# Reading a minibinder interface, substitution by substitution

The target is a SHOCT-like domain-containing protein from Ruminobacter.

Target sequence: MNELMTAPTTDEIIRNAQYHQAQRVVELLLSKGLITPVEYEKITDINRMTYHPFLEEILPKQVDISVD

Starting binder: MEKDIREAQRLLAELAELGVGKLALQLQRIGEEGGFDPVIKALENLAEIVPDGEKRRAIKILIEFMKVAKKVFDAEQALKNNN

Predicted starting complex, target first:
Amino acid sequence: MNELMTAPTTDEIIRNAQYHQAQRVVELLLSKGLITPVEYEKITDINRMTYHPFLEEILPKQVDISVD
Amino acid sequence: MEKDIREAQRLLAELAELGVGKLALQLQRIGEEGGFDPVIKALENLAEIVPDGEKRRAIKILIEFMKVAKKVFDAEQALKNNN
Repeated sequence: MNELMTAPTTDEIIRNAQYHQAQRVVELLLSKGLITPVEYEKITDINRMTYHPFLEEILPKQVDISVD
Repeated sequence: MEKDIREAQRLLAELAELGVGKLALQLQRIGEEGGFDPVIKALENLAEIVPDGEKRRAIKILIEFMKVAKKVFDAEQALKNNN
């Protein structure tokens, strides 16, 4: 890769979106006290390994509702 | 279609009795907005790591609800695409 990161492929964009979709679920469950922080970290690790996001913390949570 | 709608309603009623009916609807909305498959996969992964008991059972019922909700949503989208 050159120093100026190339634009992500369509597949990379899709996988990144799928990661954040999965994270919406995990964040919701954590916020309701239905999972522990340990369970949250375990699922987040699985999501990273599943989807290989390139922007894992691209936006603050408050933008999540209407970022798109 | 009507069979799937009735099944979704039955599962939602069961989830409501467990105190997670609102959660189920929030998850359905998330699935409709950005895709059901990552939502279902996340829940399946969670069911594998949580302790046994009522929490795991509730998650499994949520998974079944989300799968039926996806079938209804996909059918509705297919009807729109035929017009």

All structures and substitution effects described here come from computational prediction, not measurement.

## The central helices and their flanks

Q: What does G34E/P38R/L43M/L46M do to the starting binder, our first parent?

A: It brings a large predicted loss. In the parent, Pro38 rests against target Gln18, Gln21 and Ala22, Leu43 meets target Val25, and Leu46 meets target Ile35 and Ile43. The variant cannot be placed reliably on the target, so we cannot tell whether the new charges or the flexible methionines are responsible.

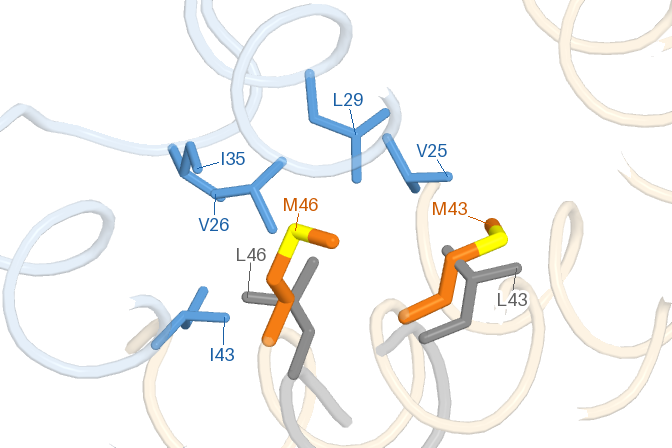
Binder L46M/L43M near target Val25, Ile35 and Ile43, with old side chains in gray, new ones in orange and target residues in blue. Only one of the repeated predictions is pictured each time, with dashes for its possible hydrogen bonds; only those that persist from model to model count as bonds in the text.

Q: How does V39I, in binder helix 3, compare?

A: It is predicted to be neutral, and Val39 stays. Both side chains contact target Gln21 and Val25, so the extra carbon finds no new partner, while binder Ala42 loses its contact with target Val25.

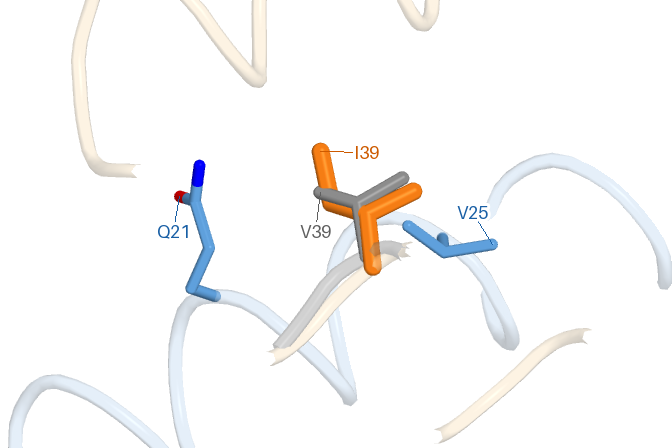
Binder V39I beside target Gln21 and Val25.

Q: What about L27I/G34P/P38R/L43M?

A: This variant scores far below the parent and has no dependable bound structure. Binder Leu27 originally covers target Val25 and Leu28, and Gly34 grazes target Gln21. Proline at 34 could strain the end of helix 2, but the shared P38R/L43M could equally account for this loss and the earlier one.

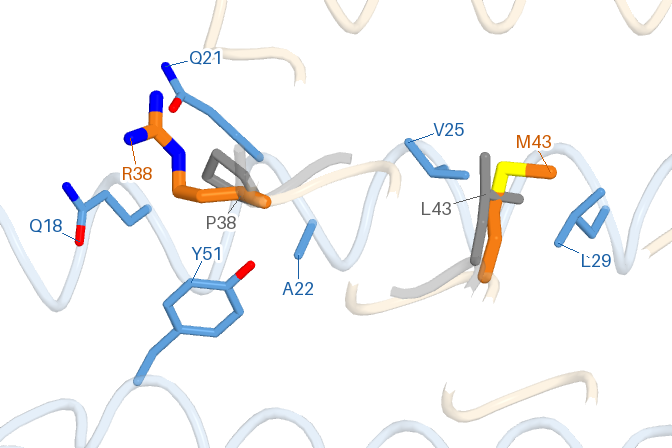
Binder P38R/L43M near target Gln18, Gln21, Ala22 and Val25.

Q: Where does Q26R/L27F/A42M/I49E land?

A: Below the parent, which is retained. Binder Phe27 adds target Leu29, and Met42 reaches beyond alanine's partners to target Val26 and Ile43. However, Arg26 loses glutamine's hydrogen bond to target Lys32 and brings like charges near each other. Glu49 exchanges isoleucine's packing against target Glu39, Lys42 and Ile43 for target Ile46. These losses may outweigh the added hydrophobic contact.

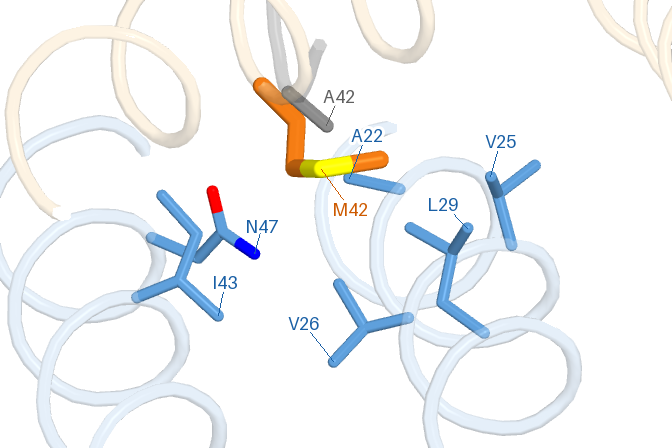
Binder A42M among target Ala22, Val25, Val26 and Ile43.

Q: What would you expect from L23V/G31N/I49K/V50Y?

A: It is predicted to be strongly deleterious. The parent's Leu23 lies against target Leu28, Leu29 and Lys32, while its Gly31 and Val50 only brush the target. Lysine at binder 49 might be repelled by target Lys42, but without a trustworthy model of the complex that remains a guess.

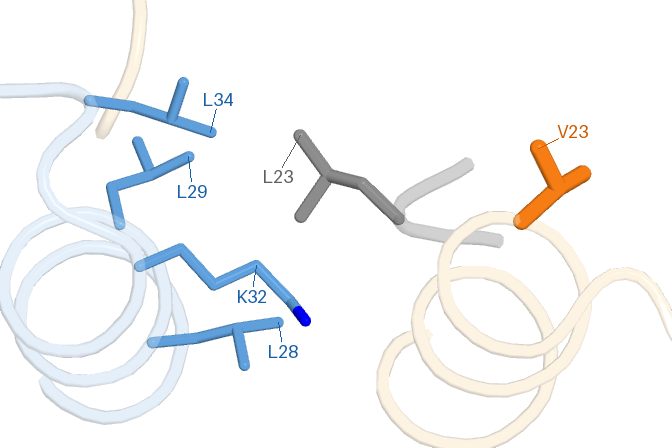
Binder L23V, overlaid on the parent's pose, near target Leu28, Leu29, Lys32 and Leu34.

Q: Does moving a side-chain branch with I30L matter?

A: The prediction is essentially unchanged, so Ile30 remains. Leucine preserves the packing against target Arg24 and the hydrogen bond to target Gln21, which uses the binder's backbone. It also reaches target Val25, showing that an added contact need not bring a gain.

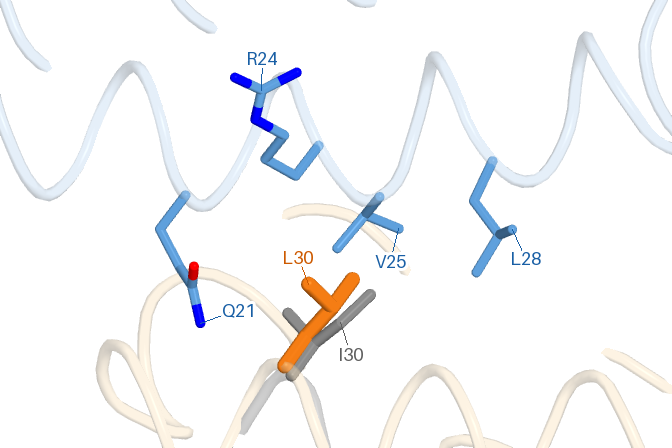
Binder I30L beside target Gln21, Arg24 and Val25.

Q: How does I30Q/V39W/A42W/K55S fare?

A: It falls far below the parent, with no convincing placement on the target. The binder's small Val39 and Ala42 sit against the target helix around Val25, where two tryptophans may not fit. Serine also cannot reproduce binder Lys55's salt bridge to target Glu39.

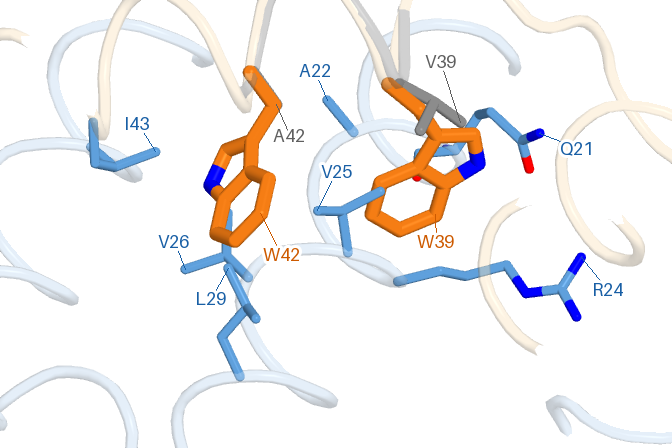
Binder A42W/V39W, overlaid on the parent's pose, near target Gln21, Ala22, Val25 and Ile43.

Q: And Q26D/G31R/L46Y/V50A?

A: The predicted loss is large, and the new contacts are uncertain. Tyrosine puts a bulky ring and a hydroxyl where binder Leu46 meets target Ile35 and Ile43, and arginine replaces a glycine close to target Gln21. Crowding at either site is plausible, as is disruption of binder Gln26's hydrogen bond to target Lys32.

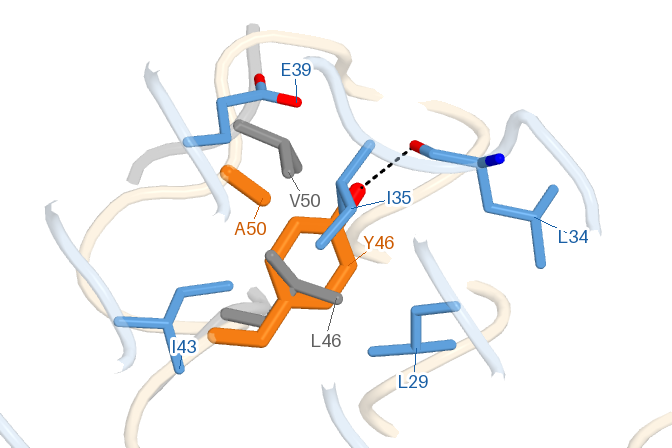
Binder L46Y/V50A near target Ile35, Glu39 and Ile43.

Q: What happens with L23T alone, in binder helix 2?

A: It is predicted to be beneficial, and this variant becomes the parent. Threonine gives up leucine's contacts with target Leu28, Leu29 and Lys32 and meets target Leu34 instead. Binder Val50 also settles against target Glu39. A smaller, more polar residue may let this edge seat differently, although the contacts alone do not explain the gain.

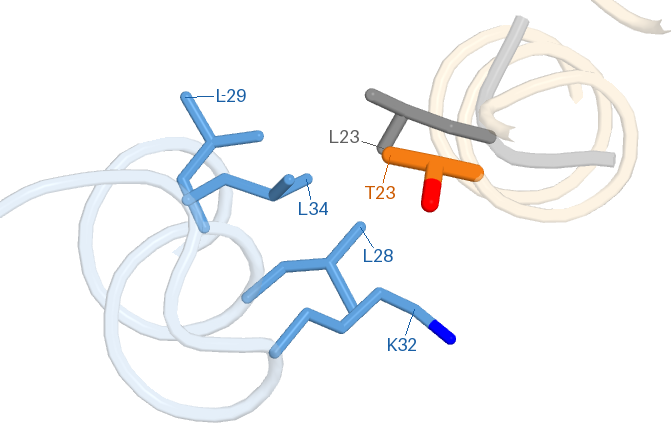
Binder L23T beside target Leu28, Leu29, Lys32 and Leu34.

## Binder helix 3 and the target surface beneath it

Q: With Thr23 in place, what does A42F do?

A: It causes a large predicted loss, leaving no reliable bound arrangement. Binder Ala42 fits against target Ala22 and Val25, and a rigid aromatic ring is probably too bulky for that space. Here the loss belongs to a single substitution.

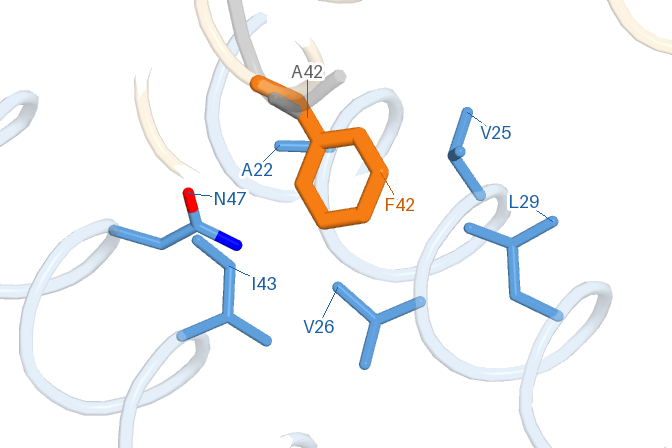
Binder A42F among target Ala22, Val25, Val26 and Ile43.

Q: What follows from E17K/K41L/A42M/F73H?

A: A predicted gain, and all four substitutions join Thr23 in the new parent. Binder Met42 keeps target Ala22 and Val25 and adds Val26 and Ile43, perhaps because a flexible chain can bend where a ring cannot. Binder Ile30 gains target Val25 as binder Leu43 loses it, and binder Ile49 gains target Ile46.

Binder Leu41 only skims target Thr50 and Tyr51, and positions 17 and 73 make no lasting target contact. Met42 is thus the likeliest contributor, but it is not tested alone, and it also appeared in an earlier variant that lost ground.

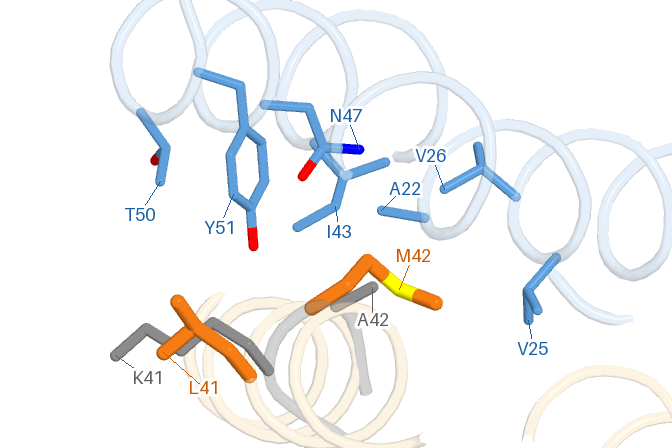
Binder A42M/K41L near target Ala22, Val25, Val26, Ile43, Thr50 and Tyr51.

Q: How does T23I/V39A/L41E/K55A compare with this parent?

A: It scores below it. Binder residue 23, which now rests on target Lys32, keeps that contact, and Glu41 gains a hydrogen bond to target Tyr51. But Ala39 loses most of valine's packing against target Gln21 and Val25, and Ala55 loses the salt bridge to target Glu39. Trimming these two side chains probably costs more than the new bond returns.

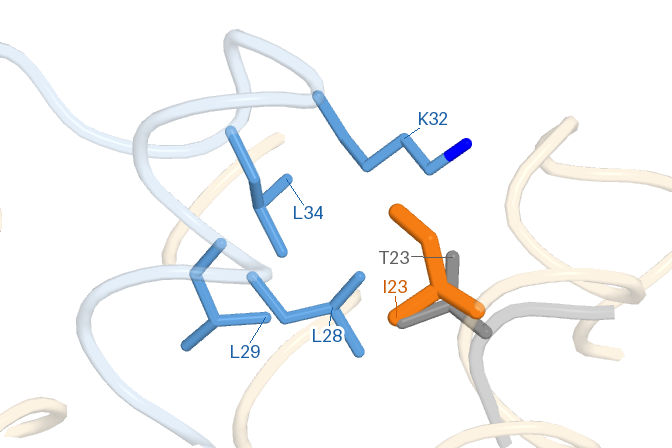
Binder T23I near target Leu28, Lys32 and Leu34.

Q: What is the effect of T23A/I30M/L41A/M42A?

A: It is predicted to be deleterious. Binder positions 23 and 30 keep their partners, but Ala42 no longer reaches target Val26 and Ile43. Binder Glu33 also loses its salt bridge to target Arg24, and binder Ile49 leaves target Ile46. This supports a role for Met42 without isolating it.

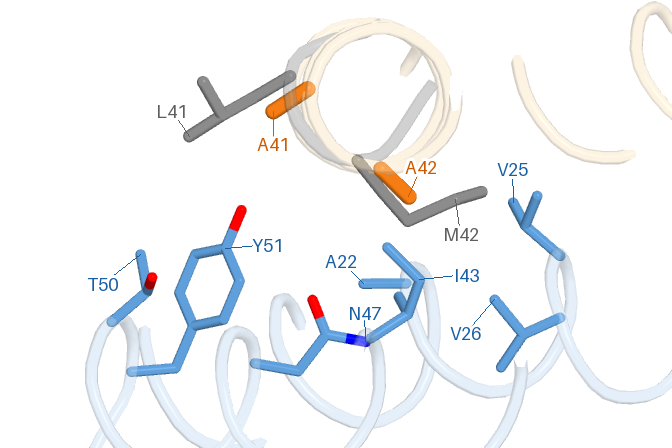
Binder M42A/L41A near target Val25, Val26, Ile43 and Tyr51.

Q: What does a ring at the next position, L43F, do?

A: It scores level with the parent and is not carried forward. Binder Leu43 now makes only glancing contact with target Leu29, whereas phenylalanine lies against both Val25 and Leu29 of the target. There seems to be room for a ring here, but no predicted reward.

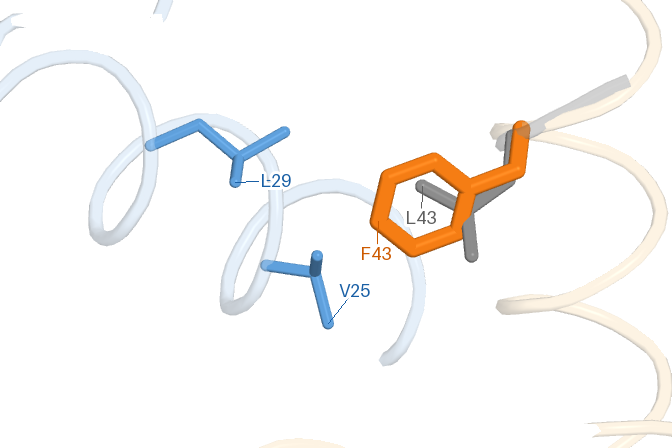
Binder L43F beside target Val25 and Leu29.

Q: How about E33N/L41M/M42F/I49S?

A: The result is a large predicted loss, with no credible bound pose. The variant removes the charge that pairs binder Glu33 with target Arg24, and shrinks Ile49, which spans target Glu39, Lys42, Ile43 and Ile46. It also installs Phe42, which was enough alone to cause a large loss earlier.

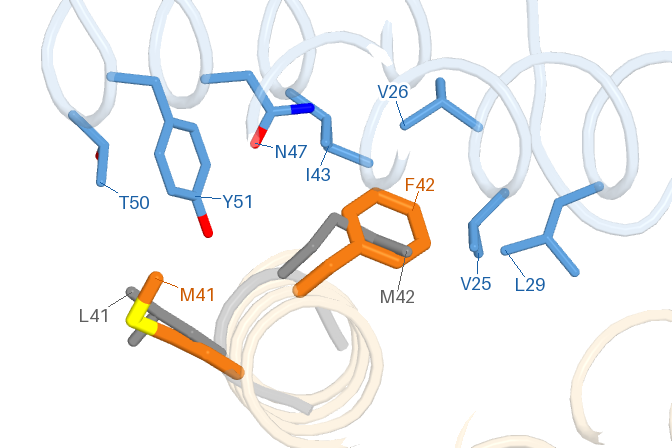
Binder M42F/L41M near target Val25, Val26, Ile43 and Tyr51.

## The rims near target Ile46 and Arg24

Q: What comes of exchanging an amide for a hydrocarbon with N45L?

A: The variant scores far below the parent. Leucine keeps asparagine's contact with target Ile46 and adds target Ile43. Elsewhere, binder Ile49 loses target Glu39 and Ile46, and binder Ile30 loses target Val25. Binder Leu43 regains that valine, and Lys55 bonds to the backbone of target Gly33. Such scattered changes suggest that the binder shifts, though they do not readily explain so large a loss.

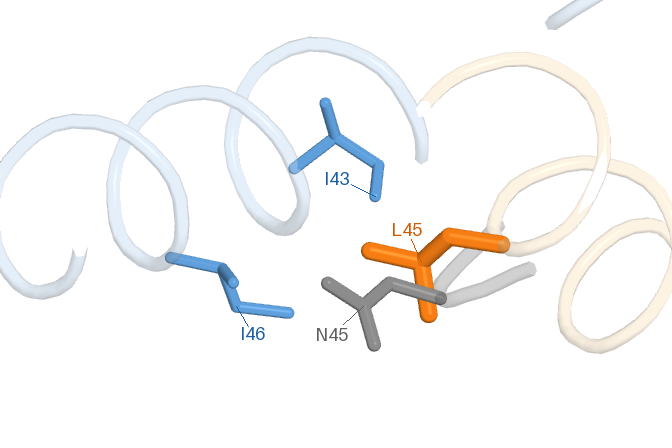
Binder N45L beside target Ile43 and Ile46.

Q: How does I30L behave in the current parent?

A: It is again predicted to be neutral, and isoleucine is kept. The backbone hydrogen bond to target Gln21 survives, but packing against target Arg24 and Val25 disappears, along with binder Glu33's salt bridge. The contacts do not explain why this costs so little.

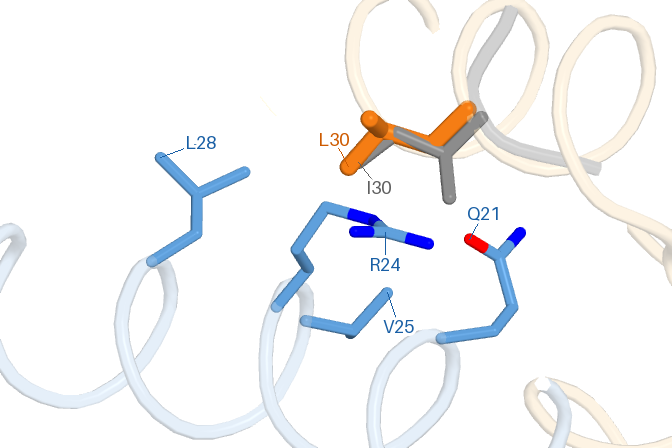
Binder I30L near target Gln21, Arg24 and Val25.

## The interface as a whole

The best design carries E17K/L23T/K41L/A42M/F73H. It scores above the starting binder, and its interface is predicted with confidence.

Final binder: MEKDIREAQRLLAELAKLGVGKTALQLQRIGEEGGFDPVILMLENLAEIVPDGEKRRAIKILIEFMKVAKKVHDAEQALKNNN

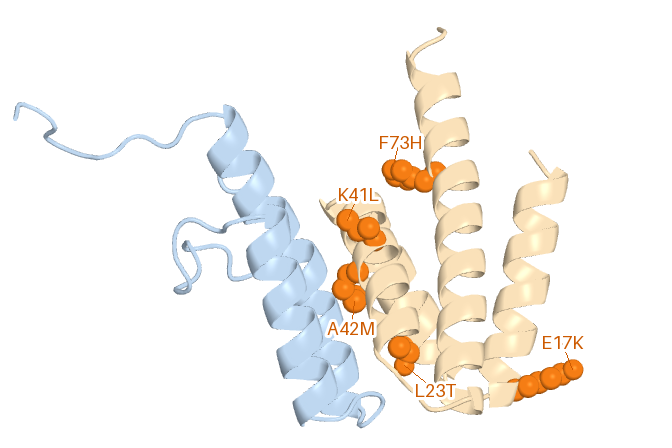
The final complex, with the target in pale blue, the binder in pale orange and side chains changed from the start as orange spheres.

The predictions favor a hydrophobic center with closely matched side-chain sizes. Binder Leu27, Ile30, Val39 and Met42 gather around target Val25, while Met42, Leu46 and Ile49 cover target Ile43. Position 42 appears to suit a long, flexible side chain: alanine is workable, methionine accompanies a gain, and every variant with an aromatic ring there loses heavily. Leucine at 30, isoleucine at 39 and phenylalanine at 43 are tolerated without benefit.

Around that center, the favored design is more polar. Threonine is preferred to leucine at binder 23, and asparagine is strongly preferred to leucine at 45. Binder Gln26 hydrogen-bonds to target Lys32, and the binder backbone at 30 and 35 bonds to target Gln21, against which binder Pro38 also rests. Binder Glu33 and Lys55 pair with target Arg24 and Glu39, respectively, though neither salt bridge is tested by a single substitution.

The clearest things to avoid are Phe42 and Leu45 in the binder. With less certainty, because they come only in combinations, the predictions also disfavor arginine at 38, alanine or tryptophan at 39, polar or charged residues at 49, and replacement of Gly31, Gly34 or Leu46.